# Mutating an antibody Fv against a ribonuclease P protein

The target is the ribonuclease P protein component of Candidatus Hepatoplasma crinochetorum.

Target sequence: MKKIYSLKNKQLFQKVLSEGKKWYSEYFSIFYLPNDETKIGISIPKKHGDAVFRNKQKRQIKNIIGNFQNLNLIKKNFIIIVKKPFYDLSFEKKEQIIINLLNKFI

Starting Fv, with heavy chain (HC) and light chain (LC) each numbered sequentially: VH: QVQLVESGGGVVQPGRSLRLSCAASGFTFSDYGMHWVRQTPDRGLEWVAIILAGEGNKFYADSVKGRFTISRDNYKNTLYLQMNSLRAEDTAVYFCARNGPRGYDQLVIAYWGQGTLVTVSS VL: DIQMTQSPSTLSASVGDRVTITCRASQSINKWLAWYQQKPGKAPKLLIYKASTLQTGVPSRFSGSGSGTEFTLTISGLQPDDFVTYYCLQYNDYWTFGQGTKVEIK

Every structure and binding outcome described here is a computational prediction, not a measurement.

## 1. HC N57→S and HC Q106→Y

HC N57 grazes target K76 and I106, while HC Q106 hydrogen-bonds to and rests against target N103. Relative to the starting baseline, the mutations seem to leave predicted complex formation unaffected, and neither is kept. The serine makes no lasting contact, and the tyrosine retains only the packing. HC R102 gains a backbone partner in target N103 as HC E55 loses its salt bridge to target K76, so gains may offset losses.

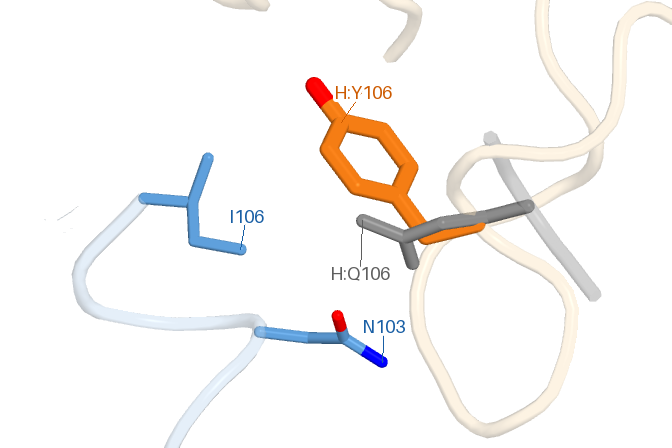
HC Q106→Y near target N103 and I106, with the old side chain gray, the new one orange and target residues blue. Throughout, dashed lines are the polar contacts of just the one model drawn; the discussion ignores those that don't recur across predictions.

## 2. HC Y104→W and HC L107→P

In CDR-H3, HC Y104 lies against target I99 and bonds through its backbone to target Q69; HC L107 covers target Q69 and N70. The mutations leave the predicted hold much looser, and the baseline stands. No reliable pose emerges. Proline may distort the loop, or tryptophan may be too bulky.

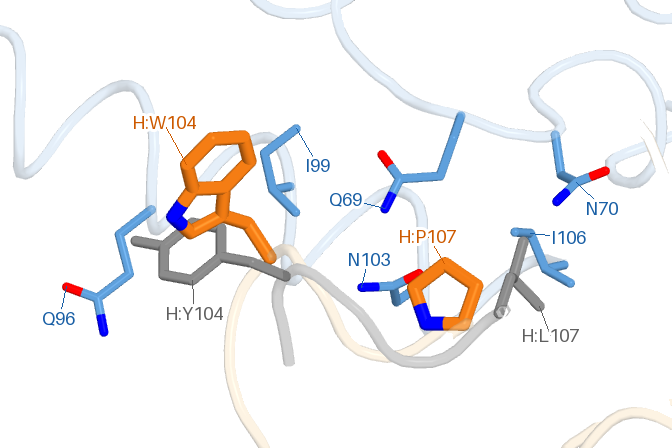
HC Y104→W and L107→P among target Q69, N70, I99 and N103.

## 3. HC Y104→N and LC N92→L

HC Y104 contacts target Q69 and I99, and LC N92 shares a backbone-to-backbone hydrogen bond with target N70. The prediction is a probable wash, so the baseline remains. The asparagine only brushes the tyrosine's partners, while HC L52 gains target L73. The leucine preserves the N70 bond, which needs no particular side chain.

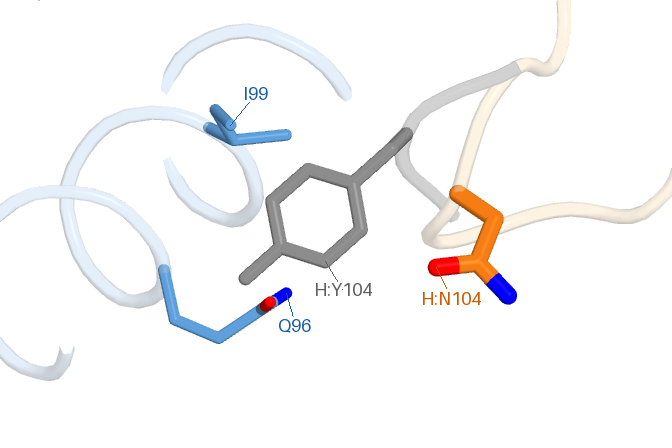
HC Y104→N beside target Q96 and I99.

## 4. LC N92→Q and LC W95→H

In CDR-L3, LC N92 bonds to the target N70 backbone and LC W95 lies against target N70 and L73. Under these mutations, predicted affinity falls sharply, and both are dropped. The complex cannot be modelled with confidence. Since position 92 tolerates leucine, suspicion falls on histidine, a smaller and more polar cover for L73.

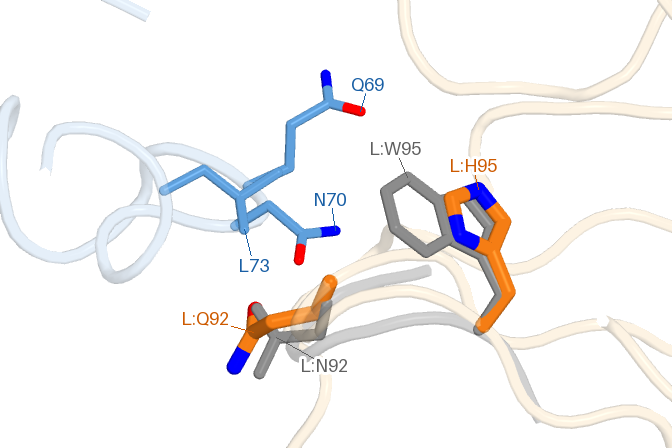
LC N92→Q and W95→H, laid onto the baseline pose, with target Q69, N70 and L73.

## 5. LC W32→Q and LC Y94→Q

LC W32 hydrogen-bonds to the target N67 backbone and leans on target Q69. LC Y94 touches target N72 and L73, and its backbone bonds to target N70. After the mutations, the Fv is predicted to bind more loosely, leaving the baseline in place. Its position is uncertain, perhaps because flexible glutamines cannot replace two broad aromatic surfaces.

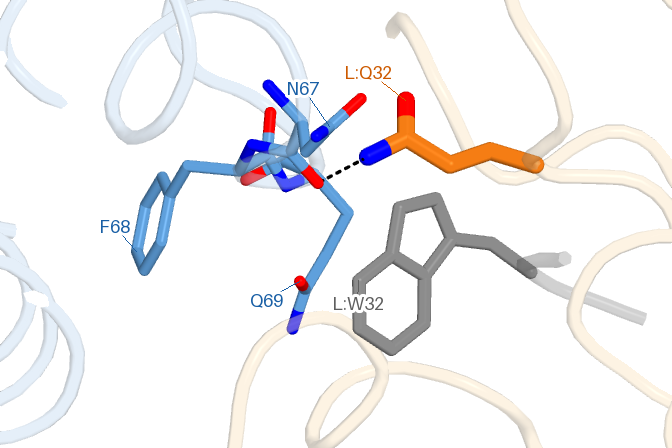
LC W32→Q beside target N67, F68 and Q69.

## 6. LC N92→D and LC Y94→A

Both LC residues bond to target N70 through their backbones, and LC Y94 also covers target N72 and L73. Against the baseline, the pair likely loses heavily on predicted binding and is discarded. No dependable pose results. Aspartate may be costly to bury, or alanine may leave a gap.

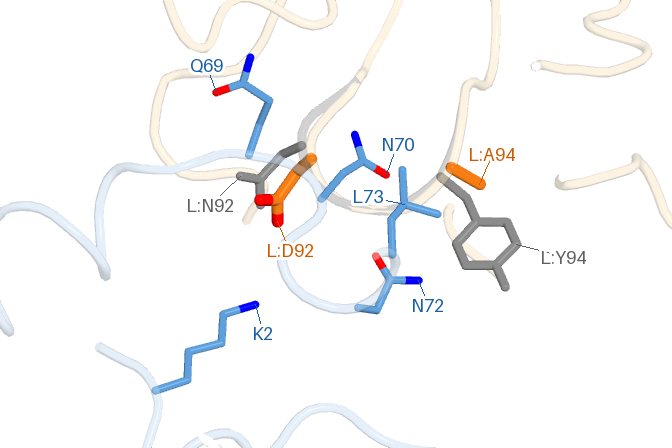
LC N92→D and Y94→A near target Q69, N70, N72 and L73.

## 7. HC F59→Y and HC Y104→E

HC F59, in CDR-H2, rests on target L73 and K75, while HC Y104 contacts target Q69 and I99. Relative to the baseline, the mutations seem to disfavor complex formation in the model and are not retained. The pose is unresolved, but glutamate plausibly suits a site near nonpolar target I99 and acidic E95 poorly.

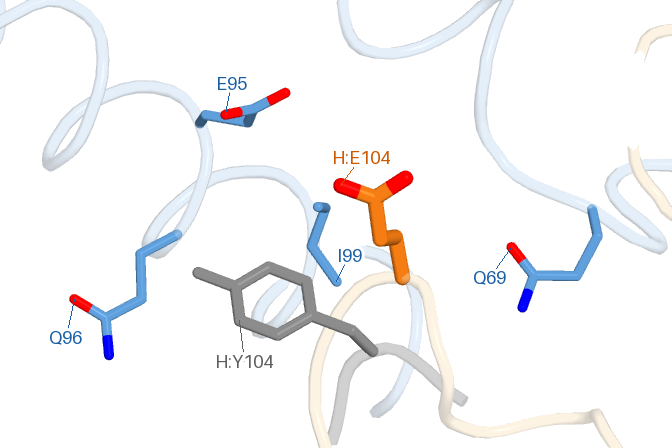
HC Y104→E among target Q69, E95, Q96 and I99.

## 8. HC D105→L and LC Y94→L

HC D105 only skims target Q69; LC Y94 contacts target N70, N72 and L73. The mutations leave the predicted hold tighter, and this design becomes the baseline. HC L105 has no stable contact, and LC L94 keeps just the backbone bond to N70. HC L52 gains target L73, and HC Y104 loses its Q69 bond, now bonding to target E95. Removing a charge near the interface may help, but the contacts do not clearly explain the gain.

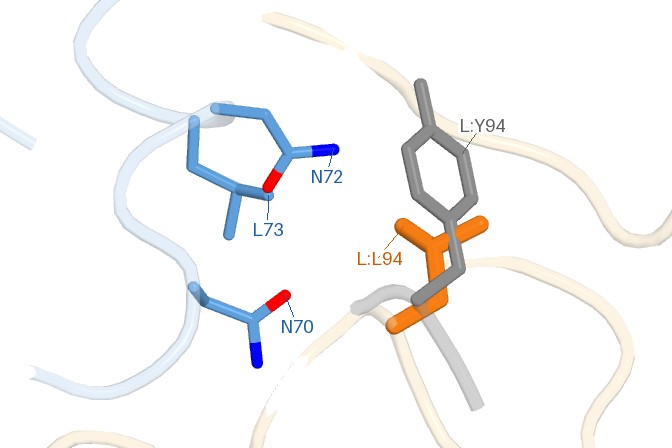
LC Y94→L beside target N70, N72 and L73.

## 9. HC Q106→P and HC V108→P

HC Q106 rests on target N103 and bonds to its backbone, whereas HC V108 has no regular partner. The prediction is a probable severe impairment, and the baseline holds. No trustworthy pose is found. Proline cannot donate a hydrogen bond, and two of them may reshape CDR-H3.

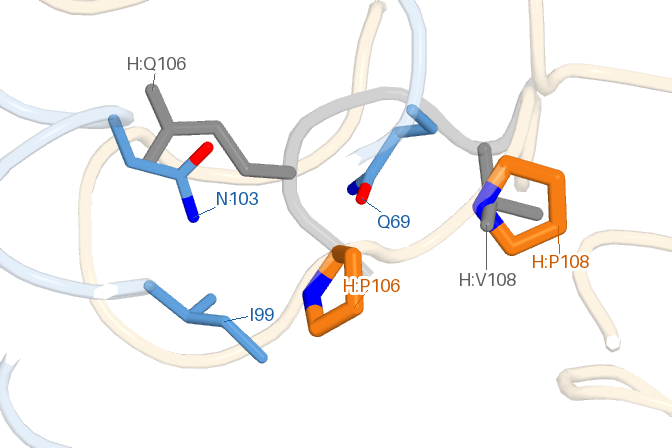
HC Q106→P and V108→P, laid onto the baseline pose, with target Q69, I99 and N103.

## 10. HC L52→F and HC Y104→G

HC L52 touches target L73 and I106; HC Y104 bonds to target E95 and covers I99. Under these mutations, computed affinity moves downward, so neither carries forward. The pose shifts, bringing HC E55 against target F105 and I106 and breaking the CDR-H3 bonds to target N103. Phenylalanine keeps both of leucine's partners, while glycine merely grazes N103, making the missing tyrosine the likelier cause.

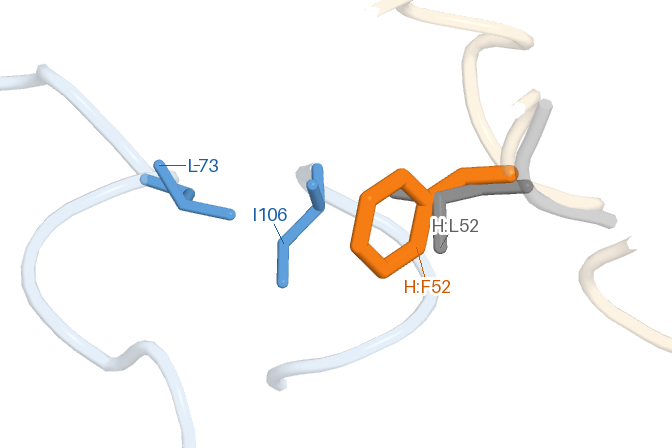
HC L52→F with target L73 and I106, the old binder laid onto the new pose.

## 11. HC N57→I and HC F59→W

HC N57 brushes target L73 and K75, and HC F59 sits against both. After the mutations, the Fv is expected to bind more loosely, and the baseline is unchanged. Isoleucine now meets K75, and tryptophan adds target N72 to the old partners. These added contacts do not explain the loss.

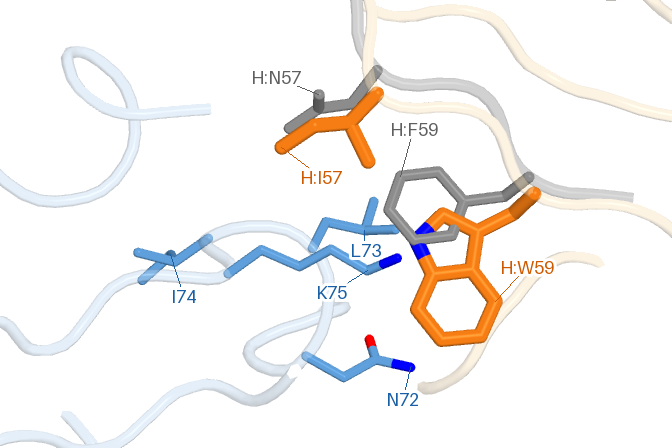
HC F59→W and N57→I along target N72, L73, I74 and K75.

## 12. HC A53→P and LC Y91→L

HC A53 lightly touches target I106. LC Y91 leans on target Q69 and bonds through its backbone to target N70. Against the baseline, the pair likely wins on predicted binding, and both mutations are adopted. Proline makes no persistent contact, and leucine keeps only the N70 bond. A stiffer CDR-H2 or less crowding at Q69 could be responsible, though the contacts show neither.

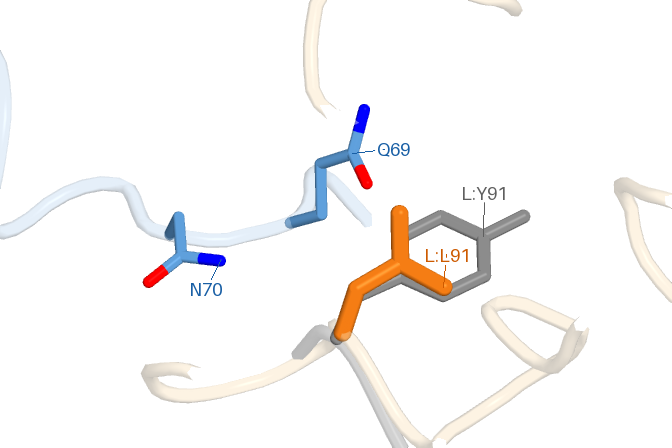
LC Y91→L beside target Q69 and N70.

## 13. HC L52→F and HC E55→N

HC L52 lies against target I106, and HC E55 forms a salt bridge with target K76. Relative to the baseline, the mutations seem to favor complex formation in the model, and both carry forward. Phenylalanine stays on I106, while the asparagine has no steady partner. HC N57 and F59 now also engage I106, with F59 leaving target K75. HC G103 and Q106 bond to target N100 instead of N103, and HC R102 settles against N100. Enclosing the nonpolar I106 may outweigh the salt bridge, although neither mutation is isolated.

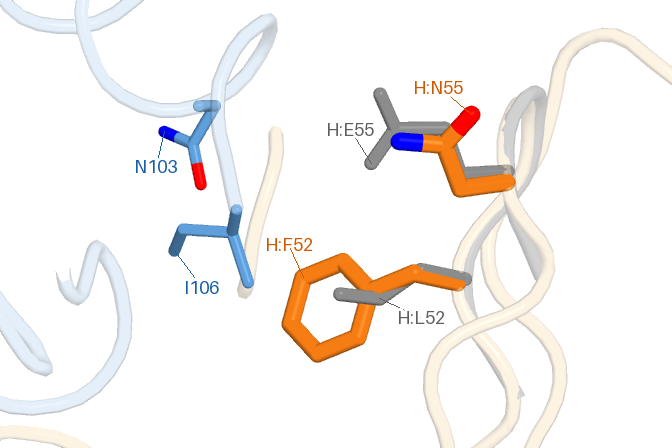
HC L52→F and E55→N with target N103 and I106, the old binder laid onto the new pose.

## 14. HC Q106→P and LC L91→Y

HC Q106 bonds to target N100 and rests on N103; LC L91 now only grazes target Q69 and N70. The mutations leave the predicted hold far looser and are set aside. In a shifted pose, the restored tyrosine regains its original contacts, but proline only skims Q69. CDR-H3 loses its links to target N100 and E95, suggesting that proline disturbs the whole loop.

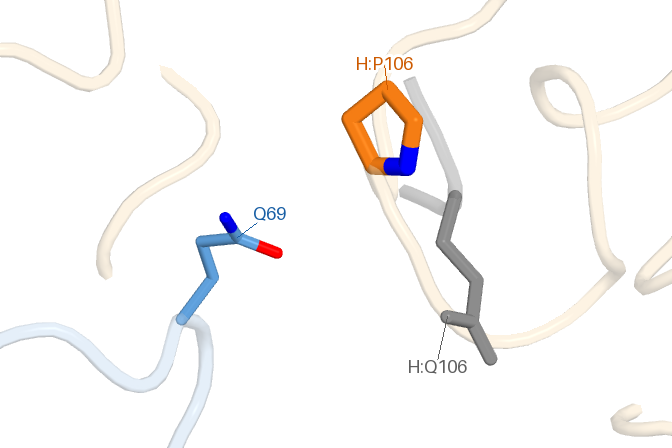
HC Q106→P near target Q69, the old binder laid onto the new pose.

## 15. HC Y104→G and HC Q106→P

HC Y104 bonds to target E95 and spans E95, Q96 and I99, while HC Q106 engages target N100 and N103. The prediction is a probable large impairment, so the baseline stays. Both new residues scarcely reach the target, and HC R102 and G103 release N100. HC L105 moves onto I99, apparently without making up for the loosened grip on this helix.

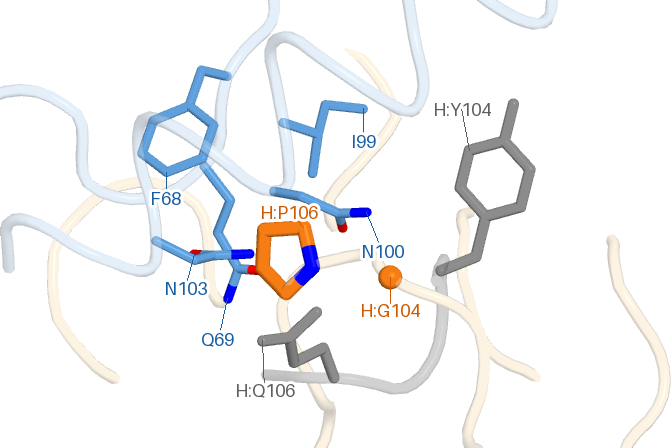
HC Y104→G and Q106→P near target Q69, I99, N100 and N103, the old binder laid onto the new pose.

## 16. HC F52→L and HC N57→S

Both HC residues touch target I106, and HC N57 also bonds to its backbone. Under these mutations, predicted affinity declines, and the baseline is kept. Leucine contacts target L73 and I106, but serine only brushes target K75. The pose shifts, with HC F59 leaving I106 and CDR-H3 bonding to target N103 again. Serine seemed harmless in design 1, but here it removes a bond that asparagine has since acquired.

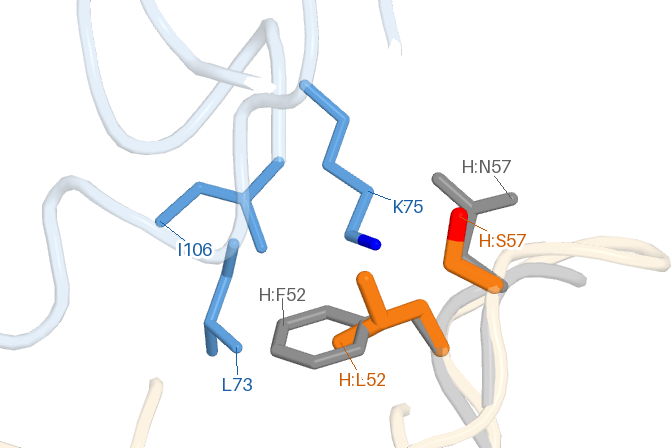
HC F52→L and N57→S with target L73, K75 and I106, the old binder laid onto the new pose.

## 17. HC Y104→V and LC N92→L

HC Y104 engages target E95, Q96 and I99, and LC N92 bonds to the target N70 backbone. After the mutations, the Fv is predicted to bind much more loosely, and neither is kept. No credible pose remains. Design 3 tolerated this leucine and the loss of the tyrosine, but the tyrosine has since gained contacts that valine probably cannot reproduce.

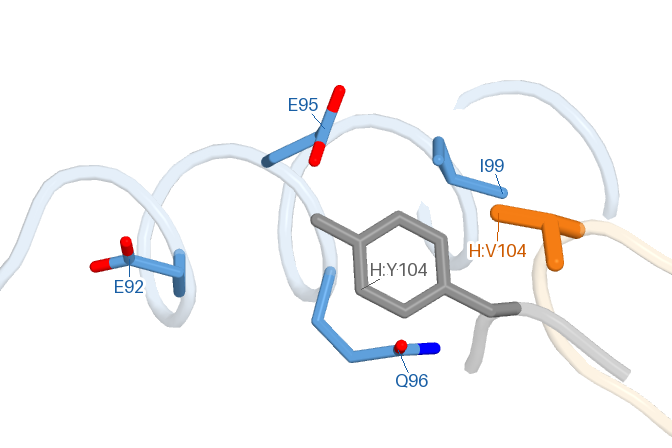
HC Y104→V beside target E92, E95, Q96 and I99.

## 18. HC F52→Y and HC L107→Q

HC F52 rests on target I106, and HC L107 lies against target Q69 and N103. Against the baseline, the pair likely loses by a wide margin on predicted binding and is rejected. Tyrosine touches target L73 and I106, and glutamine bonds to N103. However, the pose shifts, separating HC R102 from target N100 and LC K31 from target E95. Added polarity may be unwelcome at either site.

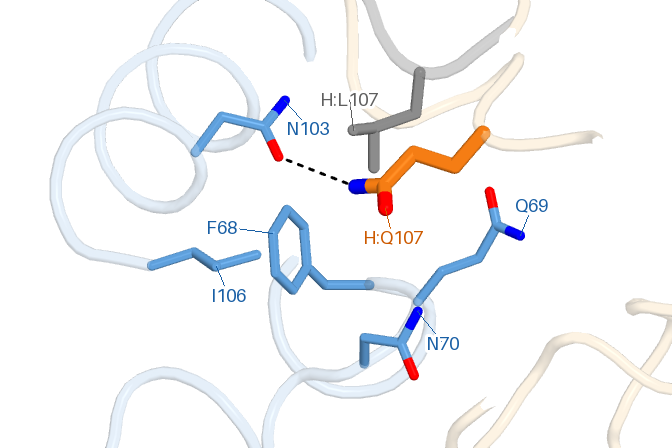
HC L107→Q among target Q69, N70, N103 and I106.

## The resulting interface

Design 13 is the best overall, with a confidently modelled interface and predicted binding far better than the start. It carries HC L52→F, A53→P, E55→N and D105→L, with LC Y91→L and Y94→L.

Final sequence: VH: QVQLVESGGGVVQPGRSLRLSCAASGFTFSDYGMHWVRQTPDRGLEWVAIIFPGNGNKFYADSVKGRFTISRDNYKNTLYLQMNSLRAEDTAVYFCARNGPRGYLQLVIAYWGQGTLVTVSS VL: DIQMTQSPSTLSASVGDRVTITCRASQSINKWLAWYQQKPGKAPKLLIYKASTLQTGVPSRFSGSGSGTEFTLTISGLQPDDFVTYYCLQLNDLWTFGQGTKVEIK

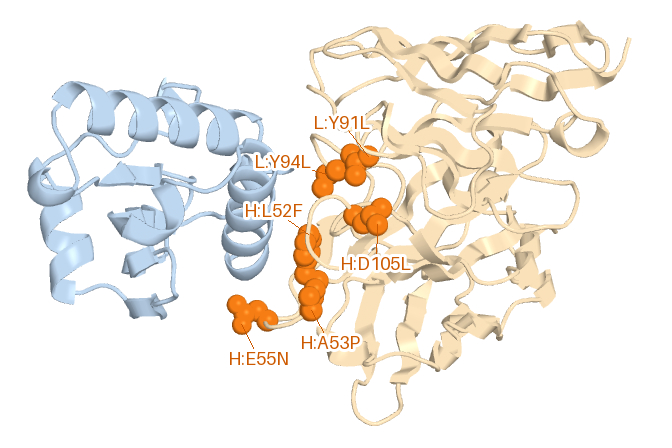
The whole final complex, with the target pale blue, the binder pale orange and side chains that differ from the start as orange spheres.

Because mutations come in pairs, preferences at single positions remain inferences. Around target L73 and I106, the predictions favor nonpolar rings at HC 52 and 59, with asparagine at HC 57 bonding to the I106 backbone. Along the target helix from E95 to N103, they favor tyrosine at HC 104 for both packing and hydrogen bonding, glutamine at HC 106 for N100, leucine at HC 107 and lysine at LC 31 opposite E95.

At target N67 to N70, they favor keeping LC N30 and W32, along with the backbone bonds from LC 92 and 94; leucine serves at LC 91 and 94. They disfavor proline at HC 106 to 108, small or acidic replacements for HC Y104, and pairs that put polar residues in place of LC W32, LC W95 or HC L107.